# Mutating a nanobody against a UspA domain protein

The target is a UspA domain-containing protein from Actinomycetes, a member of the universal stress protein family, and the sequence used may represent a single domain.

Target sequence: MGAAVSIDGGILVGHDGSKSSSEAVTWAAGHAARLGVPLHVLRAWVLTNAPRPKTMEPGFVPPEKDFEEAVLEQLAHDVEALHLRQDCTVELHAAHGQSSAKLLEAAAGAEMLVVGRRGAGGFRGLLTGSTADQVVRHSPCPVVVVPITHASA

The binding site combines a helix, the loop that follows it and a β-strand. The binder is a nanobody of 124 residues, numbered sequentially along the chain rather than by an antibody convention.

Starting nanobody: QVQLQESGGGLVQTGGSLRLSCKASGRTLSSLTMAWSRQAPGKQREFVASINRVGSYTYYSGSVKGRFTVSRDNAKETVYLQMNDLKPEDSAVYYCAATERVLISRNVEDYDYWGRGTQVTVSS

Structure prediction before any mutation:
């Protein structure tokens, strides 16, 4: 089912598996907890970047739902590894499509949209990744772009 | 749409153990985030434990952490709550709960489907 992700309040954050997106999730979780609102973590996916579903076999392409389940399982694993605050309700979402488009679509119901400055496929030397650039330009709600924390020397 | 049936409640002495079961039907258990809650007389329903869809992550309220263990057997469509070192304050009706949403939550209001409950009474 390619149904649109529908958010009713709370903070929306994008996560693509990169360090930048993980830092954005951690930042967003802290603020969601302080505000007493839920955190919605969305991972967009396309067939070329989705994790392999367990039902995948040679000569058979699994249905979209199997890819969605694999994405949600990977997202759950990644979010659990962040050890977020236990007083924050976190809901996980997978959306089939381009990350900026799916985040902007879901942001219509969000109080705030949080993204990392760069994503997993970000080009070195750019100040802002393509998702963050599109989100800042087009978001229907306030946007926070979380800078990456670099380890010192 | 999702039906939940708890069992295994009863009377047990302080320090004793009890294992609750929750059988799910109407939907495969593997598509559900599952939780346990409880309600003592005169108190609000409180979160006890939850377990994600595959069983890889579990969450506990502070009052039961270290004493209770939630687990799931998706092949048997059953979720368990193992309760050890029981105390009189654990006496309550225990409810199984479920949602199709993919949640990490300690809030009972986040769960959509509820069983009818099973009584646990811990005697002094």
């Amino acid at each position: 089912m390619g149904a649109a992700v529908s958010i009713d309040g709370g903070i929306l954050v994008g996560h693509d598996g990169s360090k930048s997106s993980s830092e954005a999730v951690t930042w967003a979780a802290g603020h969601a907890a302080r505000l007493g609102v839920p955190l919605h973590v969305l991972r967009a996916w396309v067939l070329t970047n989705a994790p392999r579903p367990k039902t995948m076999e040679p000569g058979f392409v699994p249905p979209e739902k199997d890819f969605e389940e694999a994405v949600l399982e990977q997202l759950a694993h990644d979010v659990e590894a962040l050890h977020l605050r236990q007083d924050c309700t976190v809901e996980l979402h997978a959306a089939h499509g381009q990350s900026s488009a799916k985040l902007l679509e879901a942001a219509a119901g969000a109080e705030m949209l949080v993204v990392g400055r760069r994503g997993a496929g970000g080009f070195r030397g750019l100040l802002t990744g393509s998702t963050a650039d599109q989100v800042v330009r087009h978001s229907p709600c306030p946007v926070v772009v979380v800078p990456i924390t670099h380890a010192s020397a | 749409q999702v039906q939940l049936q708890e069992s295994g409640g009863g009377l047990v002495q302080t320090g004793g153990s009890l294992r609750l079961s929750c059988k799910a039907s109407g939907r495969t258990l593997s598509s559900l985030t599952m939780a346990w809650s409880r309600q003592a007389p005169g108190k609000q329903r409180e979160f006890v434990a939850s377990i994600n869809r595959v069983g890889s992550y579990t969450y506990y309220s502070g009052s039961v952490k270290g004493r209770f263990t939630v687990s799931r057997d998706n092949a048997k469509e059953t979720v368990y709550l193992q309760m050890n070192d029981l105390k009189p304050e654990d006496s309550a009706v225990y409810y199984c709960a479920a949602t199709e949403r993919v949640l990490i939550s300690r809030n009972v209001e986040d769960y959509d489907y509820w069983g009818r409950g099973t009584q646990v009474t811990v005697s002094s």

All structures and binding outcomes described here are computed predictions, and none comes from an experiment.

The target's helix presents E69, L72, E73, A76, H77, V79 and E80, its loop runs from Q86 to T89, and its strand contributes V90, E91 and L92. In the starting design, the binder's CDR2 meets the helix through R53, V54, Y57 and Y59. Its CDR3 lies along the strand and loop, with backbone hydrogen bonds from V102 to target L92 and from I104 to target V90. Each variant is made from, and compared with, the best design so far, called the working design.

## 1. R101L+S105V

The CDR3 mutations R101L+S105V give a large predicted loss. Beforehand, binder R101 packs against target E91 and forms a salt bridge with it, while binder S105 only grazes target T89. The variant has no reliably modelled placement, so its contacts cannot be read. Leucine cannot pair with an acid and valine has no hydroxyl, but the two effects cannot be separated. The starting design remains the working design.

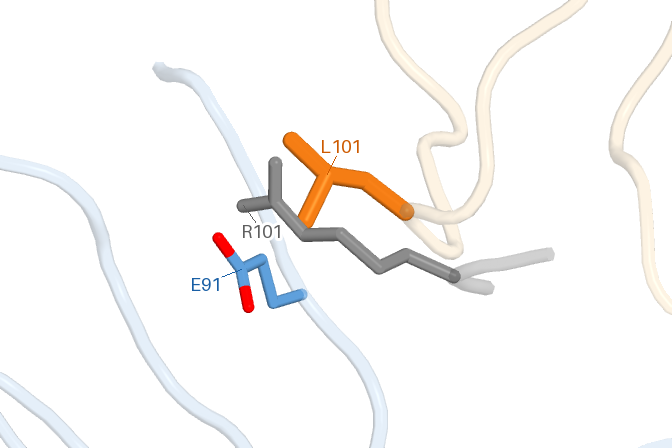
R101L is shown near target E91, with the old side chain in gray, the new one in orange and target residues in blue. The close-ups each come from a single predicted structure, whose polar contacts are dashed; the text goes by what most predictions agree on, which may be fewer bonds.

## 2. R106K

With R106K in CDR3, predicted binding is reduced. The arginine rests against target Q86, whereas the lysine forms a salt bridge with target D87. Elsewhere, binder Y59 loses both its hydrogen bond and its packing with target E80. The new charge pair apparently does not make up for the contacts given up, and arginine stays.

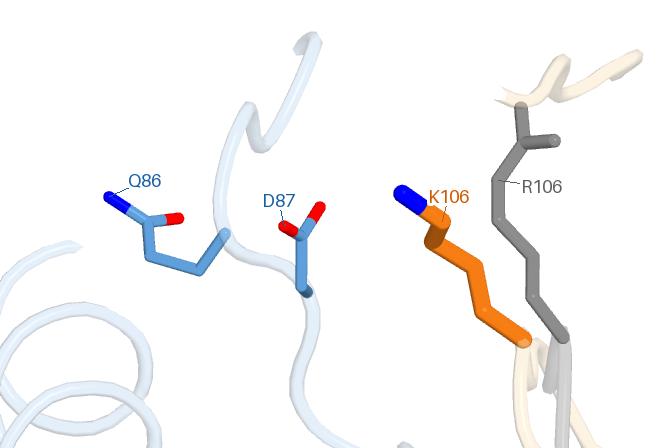
R106K is shown with target Q86 and D87.

## 3. R106L

R106L is predicted to destabilize the complex severely. Leucine replaces the long, charged side chain lying against target Q86 with a shorter, branched hydrocarbon. The model cannot settle on a binding position for this variant, leaving no contacts to explain the result. The mutation is discarded.

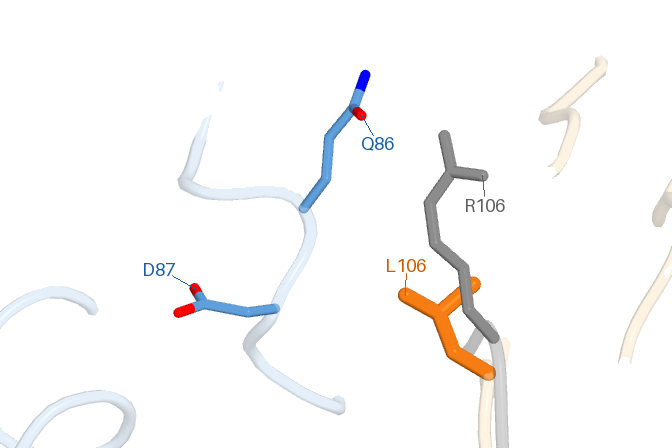
R106L, laid onto the earlier design's pose, is shown with target Q86 and D87.

## 4. N107Q

N107Q, also in CDR3, is predicted to be helpful. The asparagine only brushes target T89, and the glutamine brushes both D87 and T89. An extra methylene may let the same amide sit more comfortably beside this polar loop, although such faint contacts explain little. N107Q enters the working design.

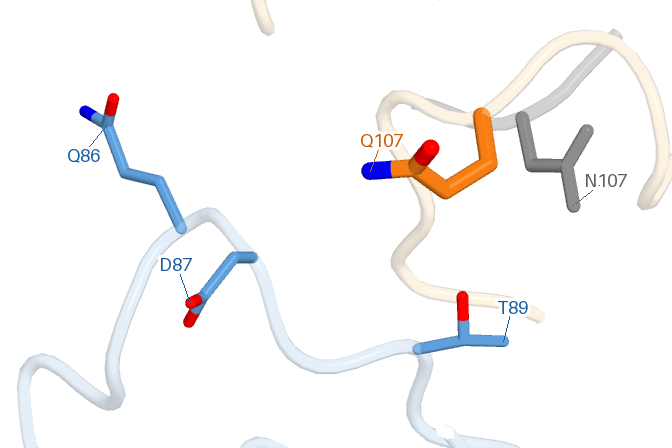
N107Q is shown beside target Q86, D87 and T89.

## 5. R106Y

R106Y brings a predicted gain. Tyrosine packs against target Q86, as arginine does before it, so the contacts themselves do not account for the difference. A flat ring can lie well against a glutamine amide, but whether that matters here is uncertain. The result does show that the position needs no positive charge in this background. The working design now carries R106Y+N107Q.

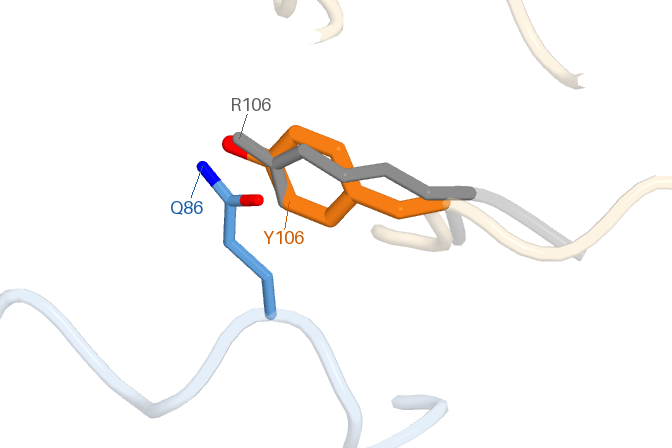
R106Y is shown with target Q86.

## 6. S105R

With S105R, the nanobody is much less likely to bind, by the model. In place of serine's light touch on target T89, the arginine forms a salt bridge with target E80, hydrogen-bonds to the backbone of L84 and packs against T89 and V90. Binder I104 also gains packing with target V79, V90 and L92.

However, binder Y59 loses its hydrogen bond to target E80, and binder Y106 leaves target Q86. One reading is that the bulky arginine rearranges CDR3 and competes with Y59 for the same acid. A richer set of contacts need not mean a better design, and serine is retained.

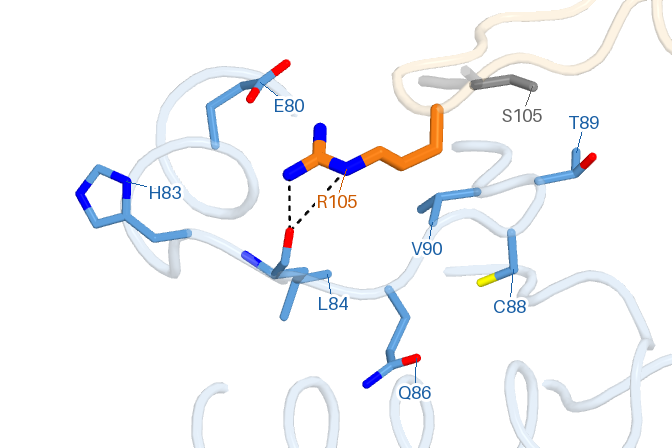
S105R is shown among target residues including E80, L84, T89 and V90.

## 7. N52L+D110N

N52L+D110N, pairing a CDR2 mutation with one in CDR3, is predicted to stabilize the complex. Binder position 52 remains peripheral, grazing target E73 as asparagine and A76 as leucine. At position 110, asparagine preserves the aspartate's hydrogen bond to target T89 but not its packing.

Around them, binder V54 and V102 gain packing with target L72, and binder S105 gains a hydrogen bond to target T89. Binder S56 loses a hydrogen bond to target E73, and binder L103 stops packing against target E91. Removing a negative charge may suit this acidic site, and leucine may favor the nonpolar part of the helix, but neither mutation is tested alone. Both join the working design.

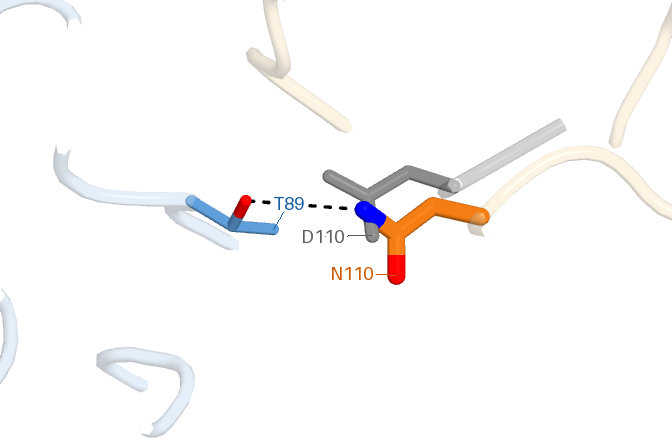
D110N is shown with target T89.

## 8. G55K

G55K in CDR2 leaves predicted binding essentially unchanged. Glycine hardly reaches target E73, while lysine packs against it, and binder Y57 gains a hydrogen bond to target H77. Although lysine and glutamate carry opposite charges, no salt bridge appears. The position seems to have room for a long side chain without profiting from it, and glycine is kept.

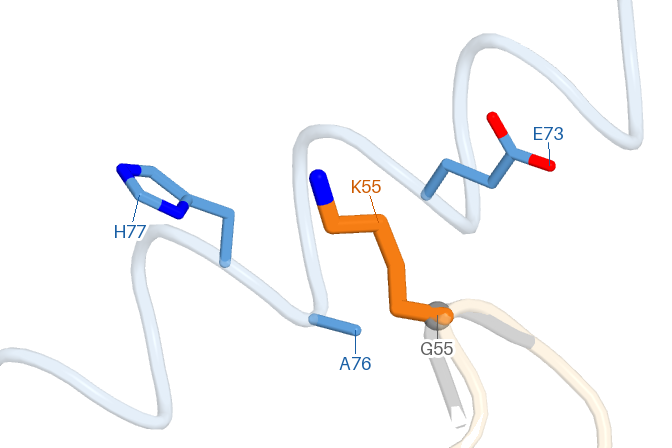
G55K is shown facing target E73, A76 and H77.

## 9. Y106I

Y106I is predicted to be harmless. Isoleucine takes over the packing against target Q86, and the backbone of binder Y60 gains a hydrogen bond to that residue. An aromatic ring therefore seems dispensable. The contrast with leucine in variant 3 is unexplained, though that variant lacks the mutations adopted since. With no advantage to isoleucine, tyrosine stays.

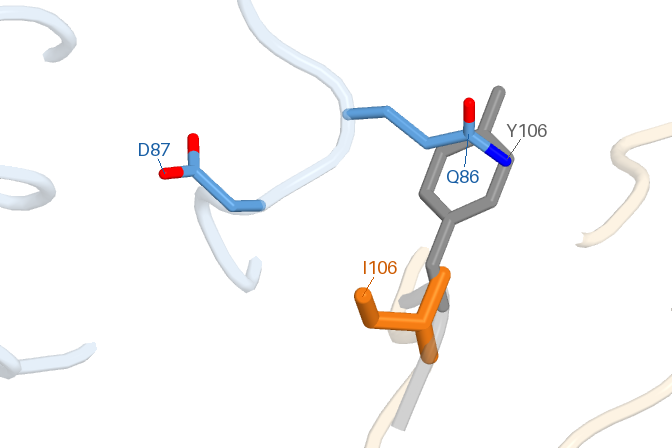
Y106I is shown with target Q86 and D87.

## 10. Q107Y

Q107Y yields neither a predicted gain nor a loss. Tyrosine packs against target D87, where glutamine only skims D87 and T89. The edge of the target's loop evidently accommodates a large ring, but covering a charged side chain may offer little reward. The working design keeps Q107.

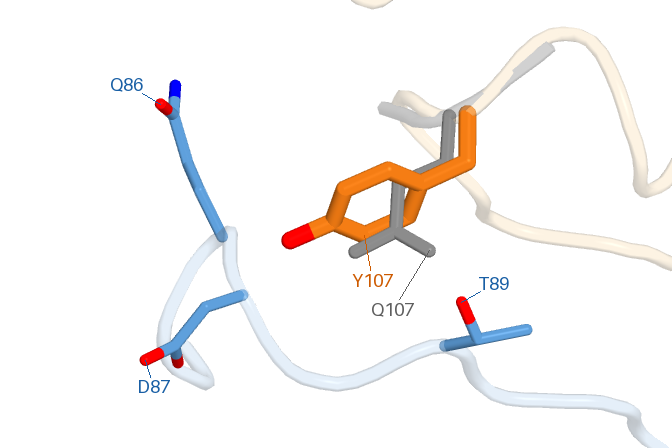
Q107Y is shown beside target Q86, D87 and T89.

## 11. Y106H

For Y106H, predicted binding is about the same. Histidine is smaller and more polar than tyrosine, yet it packs against target Q86 in its place. This suggests that neither the full size of the tyrosine ring nor its hydroxyl is needed. The mutation is not carried forward.

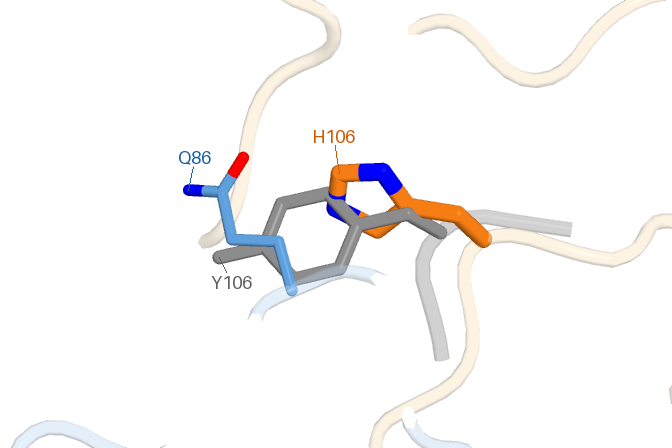
Y106H is shown with target Q86.

## 12. I104A

I104A in CDR3 is predicted to be very harmful. Both isoleucine and alanine make the backbone hydrogen bond to target V90, so the contacts do not reveal the cause. The side chain lies near target V79 and V90, where helix and strand meet. Isoleucine may fill space there that a methyl group leaves open, and its β-branched shape may help hold CDR3 in an extended conformation. It remains in the working design.

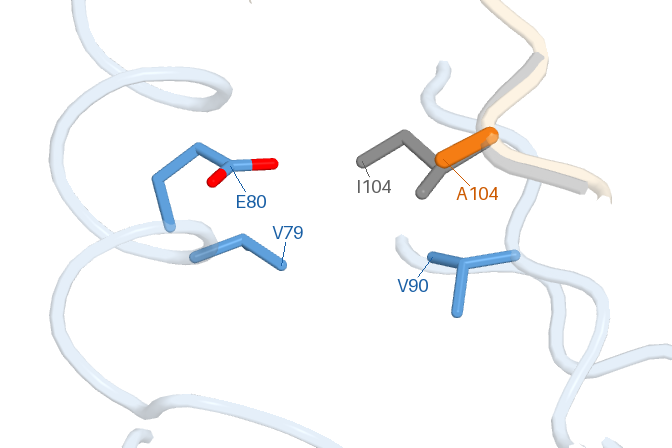
I104A is shown near target V79, E80 and V90.

## 13. I104W

With I104W, predicted binding is reduced. Tryptophan keeps the backbone hydrogen bond to target V90 and adds packing against target A76, V79, E80, V90 and L92. Binder L103 regains its contact with target E91, but binder Y59 loses its hydrogen bond to target E80.

The large ring may crowd that acid and disturb its pairing with CDR2. Together with the heavier predicted loss for alanine, this suggests a space best filled by a medium-sized hydrophobic side chain. Isoleucine is again retained.

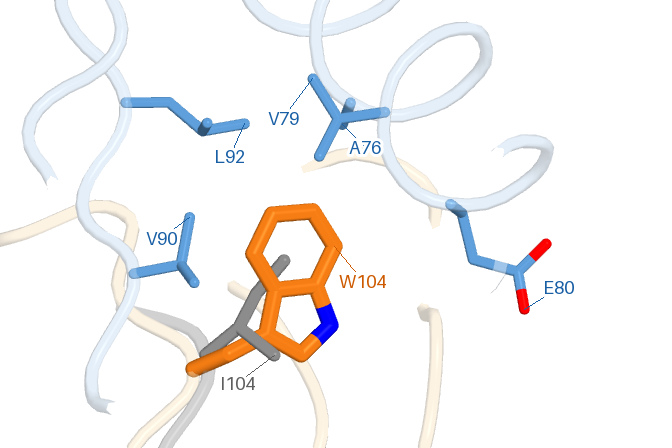
I104W is shown among target A76, V79, E80, V90 and L92.

## 14. Y106Q

Y106Q is predicted to be neutral. Glutamine makes only glancing contact with target Q86, while binder I104 gains packing against target V90. Close packing at position 106 thus appears optional in this background, or else is offset by the nearby adjustment. The working design keeps tyrosine.

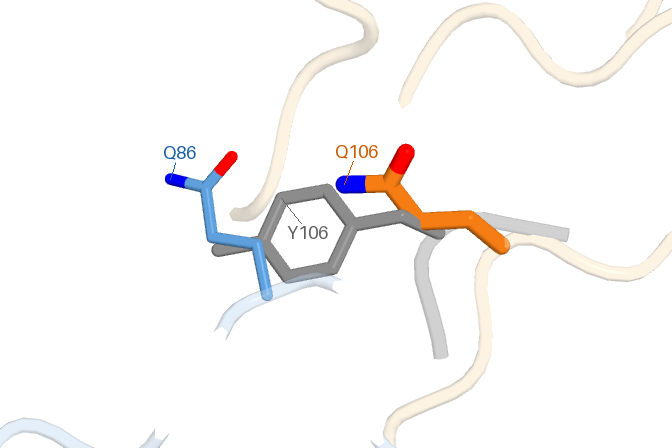
Y106Q is shown with target Q86.

## 15. R101K

With R101K, the nanobody is about as likely to bind, by the model. Lysine reproduces both the packing and the salt bridge that arginine makes with target E91. Either long, positively charged side chain seems to serve. This fits a role for the charge in variant 1, without showing that R101L causes that predicted loss. Arginine stays.

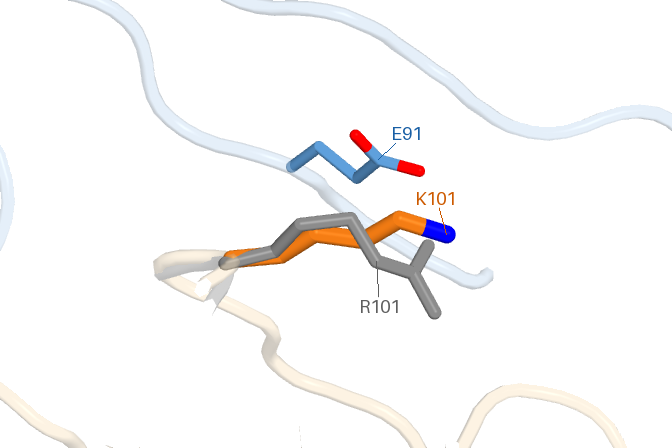
R101K is shown with target E91.

## 16. Y57H

Y57H in CDR2 leaves the predicted stability of the complex much as it is. Tyrosine packs against target A76, H77 and E80, whereas histidine packs against A76 and H77 and hydrogen-bonds to E80. Binder Y59 loses its own hydrogen bond to that acid, and binder R53 loses its salt bridge with target E69.

Histidine may be standing in for Y59, which would explain why losing that bond carries no evident cost here. The salt bridge with target E69 also looks dispensable in this variant. The mutation is not adopted.

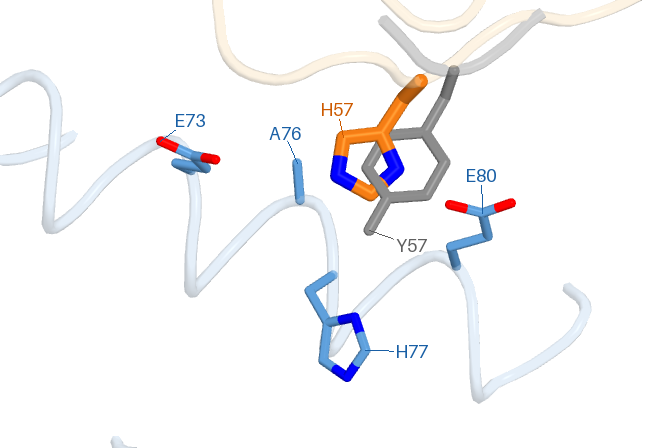
Y57H is shown against target E73, A76, H77 and E80.

## 17. T33S+V54S

T33S+V54S, in CDR1 and CDR2 respectively, produces a predicted loss. Binder position 33 has no persistent contact with the target as either threonine or serine. At position 54, valine packs against target L72 and E73, whereas serine merely grazes E69 and E73. Binder Y59 also loses its hydrogen bond to target E80.

Weaker hydrophobic contact with the helix is a plausible cause, but an indirect effect of T33S on the binder's loops cannot be excluded. Neither mutation is kept.

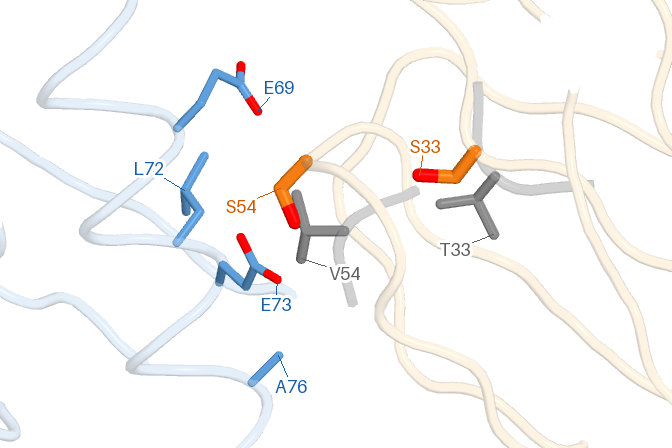
V54S and T33S are shown with target E69, L72, E73 and A76.

## The resulting design

The best design is variant 7, which carries N52L+R106Y+N107Q+D110N relative to the start. Its predicted binding is greatly improved over that of the starting nanobody, and its interface is modelled with confidence.

Final nanobody: QVQLQESGGGLVQTGGSLRLSCKASGRTLSSLTMAWSRQAPGKQREFVASILRVGSYTYYSGSVKGRFTVSRDNAKETVYLQMNDLKPEDSAVYYCAATERVLISYQVENYDYWGRGTQVTVSS

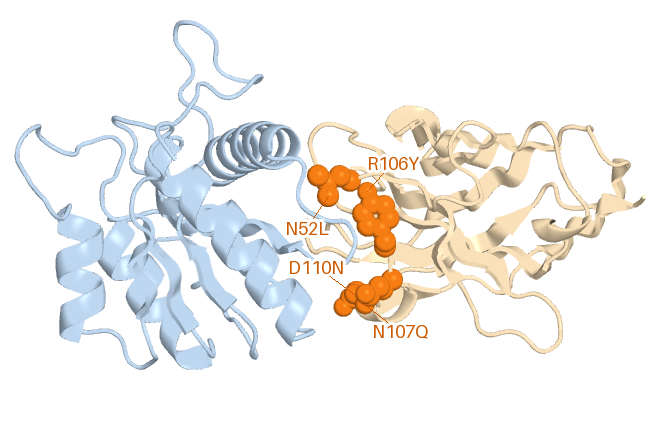
The final complex is shown with the target in pale blue, the binder in pale orange and the side chains that differ from the start as orange spheres.

## What the target wants from a binder

Along the target's strand, the predictions favor an extended CDR3, with binder V102 and I104 hydrogen-bonding through their backbones to target L92 and V90. Position 104 does best with isoleucine, a medium-sized hydrophobic residue, and position 101 accepts arginine or lysine opposite target E91.

On the helix, the favored design places the binder's small hydrophobic V54 and V102 against target L72, a ring at position 57 over target A76 and H77, and a hydrogen-bond donor at target E80. Binder Y59 normally supplies that bond. Its loss accompanies several predicted losses but is tolerated when histidine 57 takes over. Binder L52 is also retained, with its benefit known only in combination with D110N.

Beside the target's loop, the predictions favor small or neutral polar residues, with binder S105 and N110 hydrogen-bonding to target T89. Glutamine or tyrosine suits position 107. In the improved background, position 106 accepts tyrosine, isoleucine, histidine or glutamine.

The predictions argue against alanine or tryptophan at 104, arginine at 105 and, at least in the starting background, lysine or leucine at 106. They also disfavor the pairs R101L+S105V and T33S+V54S. Although the site is acidic, they give no support to adding salt bridges or bulk at the expense of existing contacts, especially the hydrogen bond to target E80.